User: Which surface of the UPF0102 protein FMM68_12145, from Clostridia, does this 76-residue minibinder cover?

Target: MDTKQIGEFGERAAGKYLADKGYRIIRYNFRLKMGEVDIIAQKDSCIVFVEVKTRKNNLFGEPSEYVNRNKQMRIRKAAACYTDIINNDVRFDVIEVFYEQRGAEMAVKKINHIENAF

Starting binder: MKFSEEELKILLKAYNIMKEAYKLYSYLPEEKREFYSEFFSLLFKRMQENPKNMKFYYNVLIEAYEELKEEVKKEQ

Modelled complex:
Amino acid sequence: MDTKQIGEFGERAAGKYLADKGYRIIRYNFRLKMGEVDIIAQKDSCIVFVEVKTRKNNLFGEPSEYVNRNKQMRIRKAAACYTDIINNDVRFDVIEVFYEQRGAEMAVKKINHIENAF
Amino acid sequence: MKFSEEELKILLKAYNIMKEAYKLYSYLPEEKREFYSEFFSLLFKRMQENPKNMKFYYNVLIEAYEELKEEVKKEQ
């Protein structure tokens, strides 16, 4: 599988995870010239902008909640252009999707959801 | 529409940043000048329309101004 297919798997898995937790998925892949957001979701009166990191799992796992400063700024700029945050709180989350590959198939091993990551 | 004293202070700071940004536009290619001009205008409008999130928009405006200054350096 190429990088695009892995990313799409991770986004789909993160979206399902969020939906199972009671979030309403508003949008996938919100892209502008100045920035992008992988998932826009809502729970209660909070609009959540989510960065999805899809990682191949290993035996010990490698913690990486970090979104570098340039990426954080691109997400914030895209969020600033999003029109439906009026009268809502704004939150920036990271979801790490750890997967394993068995032949041609991918399976989710675990999901790490970091609320208010940045 | 009425803003608190704190909100008015933030709006004034944002306006002053936009005035400083305007002085830099002549150093940019037209595409980048149009982007920053439109983006700052959008942010300022959003600050007024959405006071609850005014600080979020203001912080994005500050970061965009820092980027603008770096872009100007690249064009020299």

Model: Mainly the target's helical stretch from M73 to I86, the following loop and strand through F92, and the loop around M34. Every structure and outcome here is a computed estimate, not a measurement. Each step makes replacements in the template, the best binder so far.

User: If we swap in N50M, does the binder hold on differently?

Model: Yes, its predicted hold is far weaker. Methionine in this binder loop touches target I86, as asparagine does, but binder K52 leaves target N88 and binder Y57 leaves target I85. The longer, greasier side chain may displace the loop.

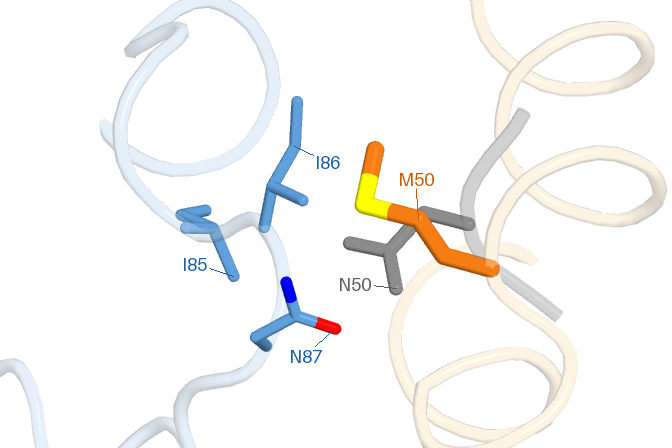
N50M beside target I85, I86 and N87, with the old side chain gray, the new one orange and target residues blue. The close-ups each come from a single predicted structure, whose polar contacts are dashed; the text counts only contacts that most of the models share.

User: Does A64G give better affinity than the template?

Model: No, predicted affinity is poorer. Alanine in the binder's third helix grazes target M73, while glycine makes no lasting contact, and binder K52 loses target N88. Glycine's flexibility may also loosen the helix.

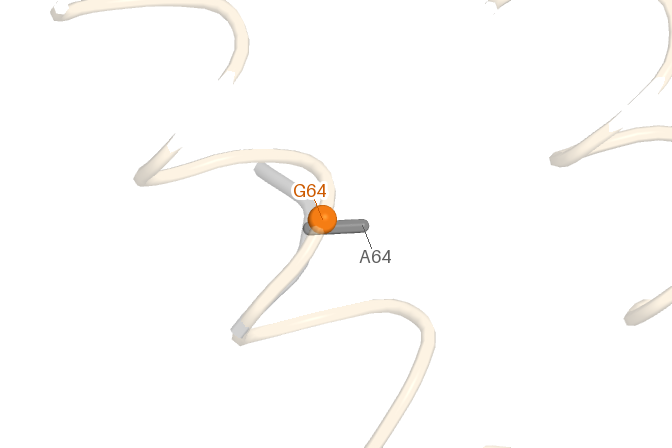
A64G, with no target residue close enough to draw.

User: Would F39M with F56M bind weaker or stronger?

Model: Much weaker, the model suggests. Binder F39, in the second helix, rests on target K77 and C81, and binder F56, in the third, on target A79, A80, I85 and F92. The variant has no reliable placement. Flexible methionines may fill these sites less well than flat rings, but neither replacement can be singled out.

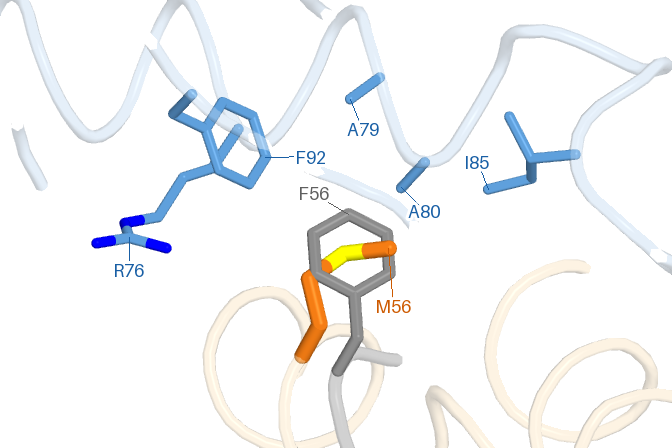
F56M with target R76, A79, A80, I85 and F92.

User: Is the effect of L43N on affinity positive, negative or null?

Model: Strongly negative, as predicted. Leucine in the second helix only brushes target A80, yet with asparagine the binder cannot be placed confidently. So slight a contact hardly explains this; perhaps leucine supports the binder's own core.

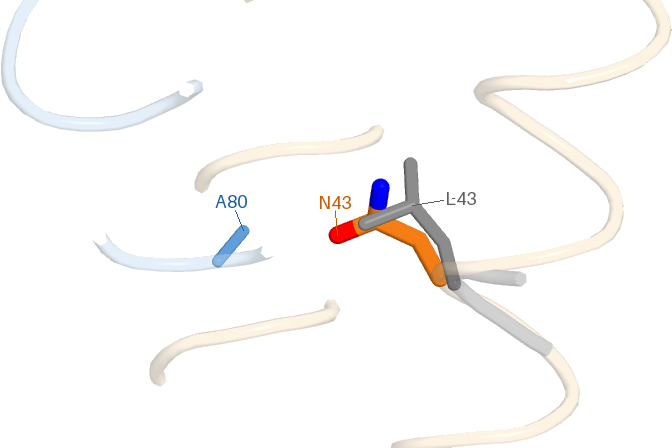
L43N with target A80.

User: How does E63R affect recognition of the target?

Model: Predicted recognition suffers. Both side chains lie against target M73 from the third helix, but arginine loses glutamate's salt bridge to target R69 and may repel that positive residue.

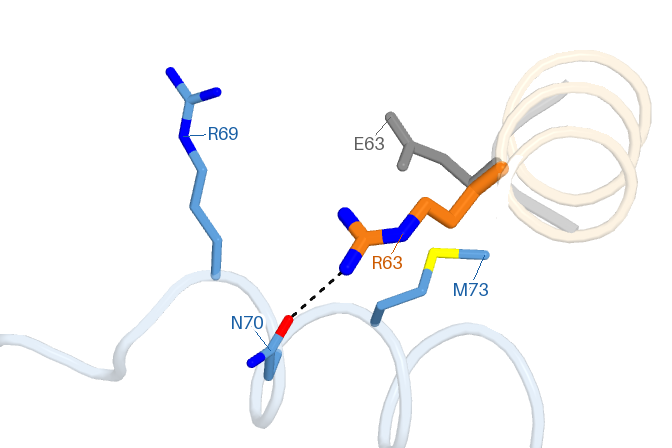
E63R with target R69, N70 and M73.

User: How would you characterise the impact of L43V with F56W on the bound state?

Model: The modelled complex is greatly destabilised, with no dependable arrangement. Valine shortens the side chain near target A80, while tryptophan may overfill phenylalanine's site by target I85 and F92. Either could be responsible.

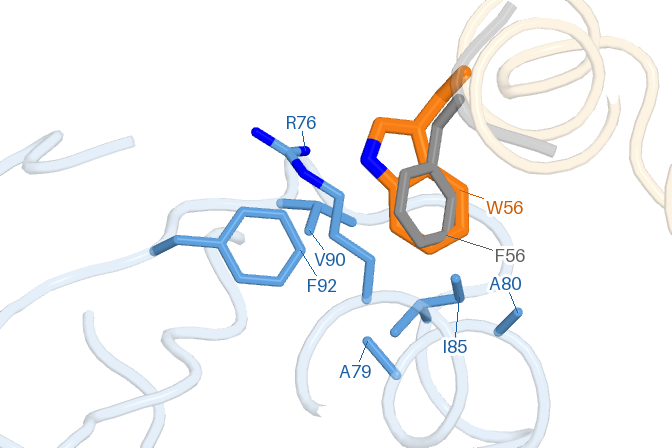
F56W with target R76, A79, A80, I85, V90 and F92.

User: With F39V and N50W, does the binder's grip change?

Model: Yes, it is predicted to slip badly, leaving the placement uncertain. Valine removes the ring lying on target K77 and C81, and tryptophan adds bulk beside target I86. Their effects cannot be separated.

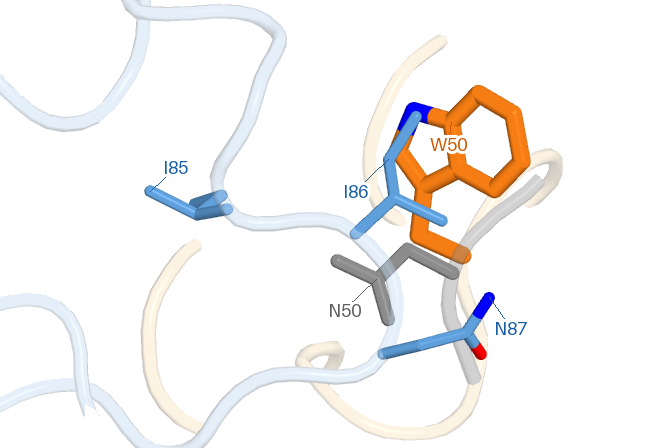
N50W with target I85, I86 and N87.

User: Does N53R improve on the template's affinity?

Model: No, computed affinity is far poorer. The loop asparagine hydrogen-bonds to the backbone of target I85 and N88. Arginine keeps the N88 bond and gains a salt bridge to target D89, but loses the I85 bond. Binder F56 also leaves target I85, and binder K52 leaves target N88. A close fit apparently matters more than the added charge pair.

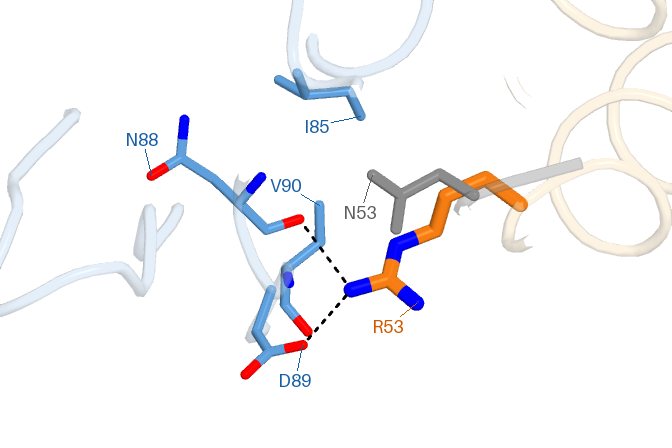
N53R with target I85, N88, D89 and V90.

User: Would N50Y bind more weakly or more strongly?

Model: Far more weakly, by prediction. Tyrosine still touches target I86, but binder K52, N53 and E63 lose their links to target N88, I85 and R69, respectively. As with methionine, bulk seems to disturb the fit.

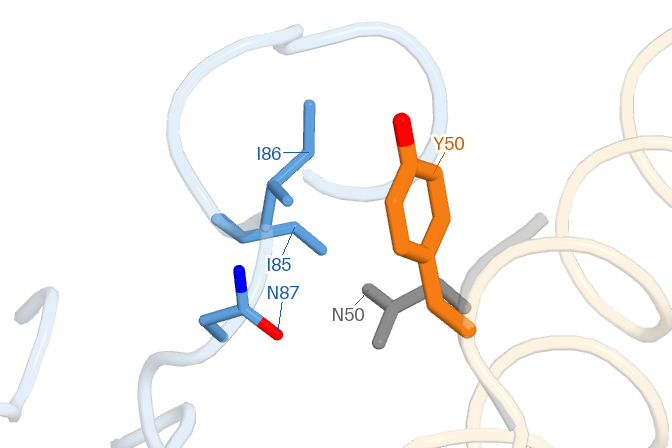
N50Y with target I85, I86 and N87.

User: What sign of effect do L43I and N50Q have together?

Model: The computed effect is strongly negative. Isoleucine grazes target A80 as leucine does. Glutamine adds contact with target I85 and a hydrogen bond to the I86 backbone, and binder F39 reaches target M34. However, binder K52 loses target N88 and binder E63 loses target R69. Either replacement could carry the cost.

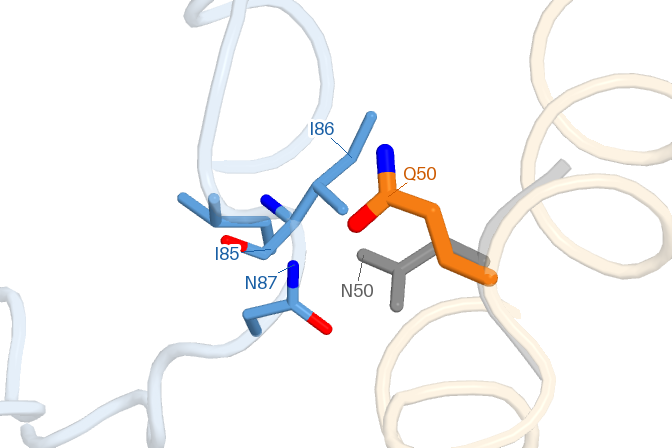
N50Q with target I85, I86 and N87.

User: What does N50S do to recognition?

Model: Predicted recognition improves, so this becomes the template. Serine keeps the contact with target I86 and hydrogen-bonds to its backbone. Binder R46 also meets I86, though binder E63 loses its bridge to target R69. A short polar side chain probably makes the bond without crowding the loop, which glutamine may not manage.

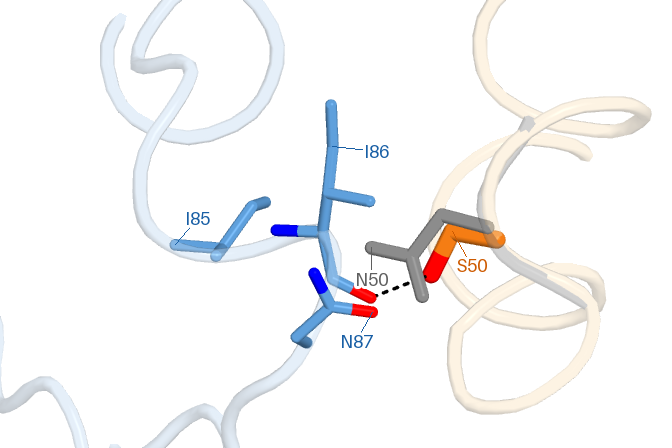
N50S with target I85, I86 and N87.

User: How does L43F affect the bound state?

Model: It is greatly destabilised in the model. Phenylalanine turns a glancing touch on target A80 into packing on A80 and C81, and binder F35 reaches target K33. These gains don't explain the result; the ring may strain the binder's core.

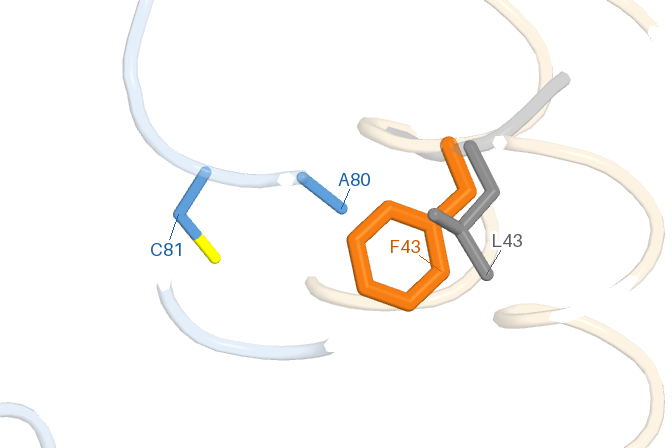
L43F with target A80 and C81.

User: If we swap in E31S, is the hold any different?

Model: Not really; the predicted hold is about the same, and the template stays. Glutamate in the second helix forms a salt bridge with target K33, whereas serine has no stable contact. That charge pair seems dispensable, perhaps because water competes for it.

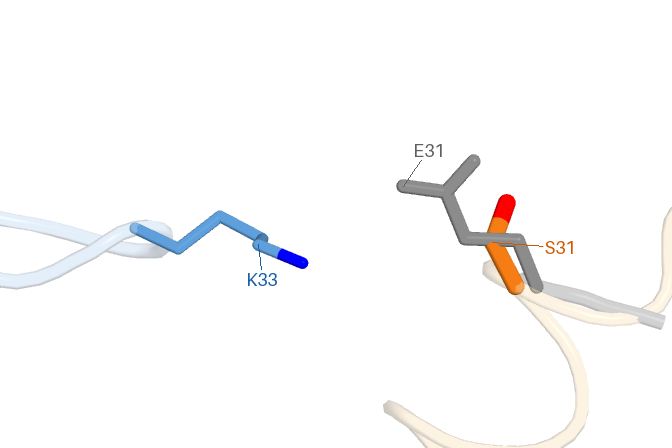
E31S with target K33.

User: Do Y57I and A64T together give better affinity?

Model: Yes, predicted affinity is better, and both join N50S in the template. In the third helix, isoleucine keeps tyrosine's contact with target A80 but not I85. Threonine grazes target K77 where alanine grazes M73, and binder R46 leaves target I86. These contacts don't explain the gain, and neither replacement earns the credit alone.

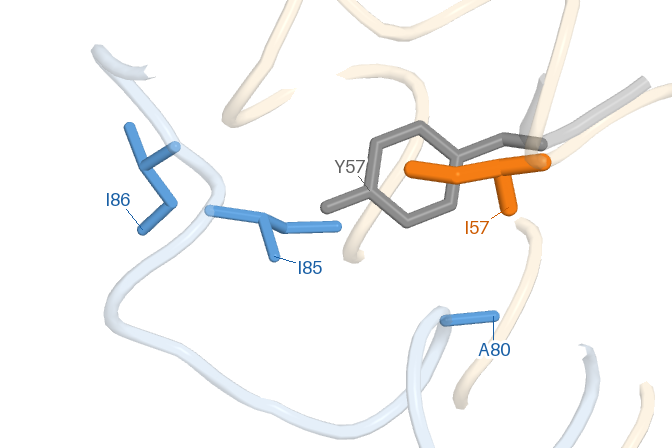
Y57I with target A80, I85 and I86.

User: Would V60K be a weaker or stronger binder?

Model: Much weaker is the prediction, with no trustworthy placement. Valine in the third helix nestles against target R76, K77 and A80. Lysine presumably forces a long, positive side chain into a snug site already flanked by positive charges.

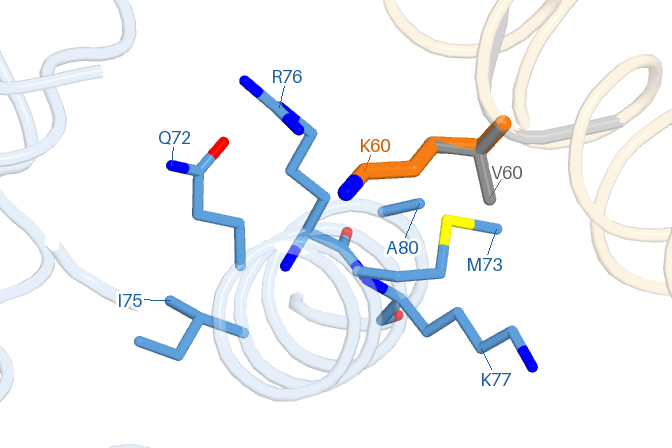
V60K laid onto the earlier design's pose, with target Q72, M73, I75, R76, K77 and A80.

User: Is the effect of R46Q positive, negative or null?

Model: Roughly null in the predictions, so the template stays. Arginine in the second helix skims target A80, C81 and T83. Glutamine hydrogen-bonds to the A80 backbone and packs against C81, while binder N53 gains packing on target I85. The extra contacts bring no clear benefit.

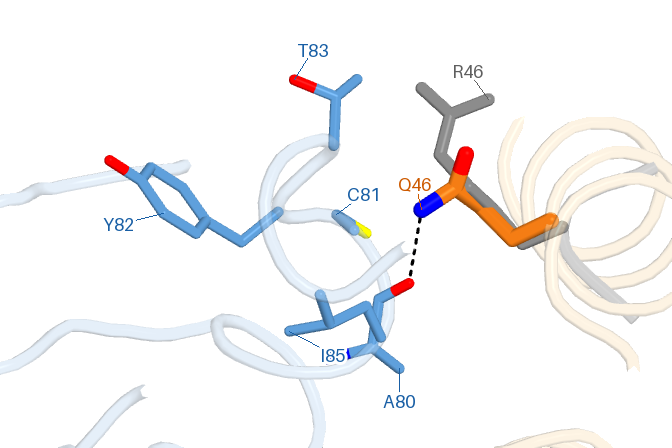
R46Q with target A80, C81, Y82, T83 and I85.

User: Which design is best overall?

Model: The one carrying N50S, Y57I and A64T. It is predicted to bind far better than the start, with a confidently modelled interface.

Final binder: MKFSEEELKILLKAYNIMKEAYKLYSYLPEEKREFYSEFFSLLFKRMQESPKNMKFIYNVLIETYEELKEEVKKEQ

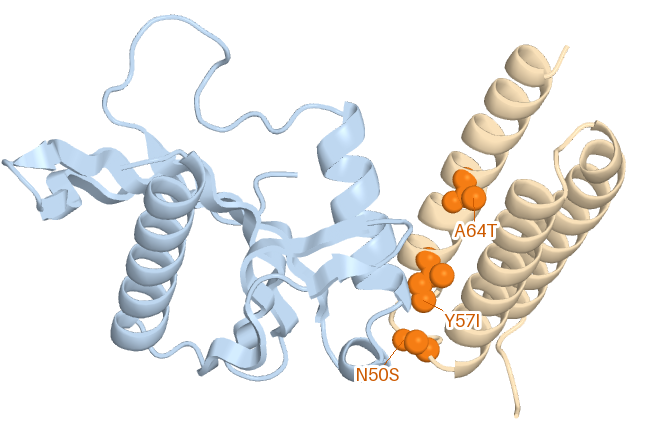
The whole final complex, with the target pale blue, the binder pale orange and side chains differing from the start as orange spheres.

User: What does this target want from a binder?

Model: The predictions favor nonpolar packing on the target's helical face. Binder F39 covers target M34, K77 and C81; binder F56 reaches target A79, A80, I85 and F92; and compact binder V60 sits against target R76, K77 and A80. The phenylalanines are only replaced in pairs of changes, so their individual importance is inferred. Leucine is favored at binder 43, and binder I57 with T64 as a combination.

In the binder's loop, the predictions favor short polar side chains, S50 and N53, bonding to the backbone of target I86, I85 and N88. Binder K52 and E67 pair with target D89 and K77, though neither is varied, while binder 31 and 46 appear tolerant. Avoid bulk at binder 50, arginine at 53, positive charge at 60 or 63, and glycine at 64. Added contacts alone do not ensure better predicted binding.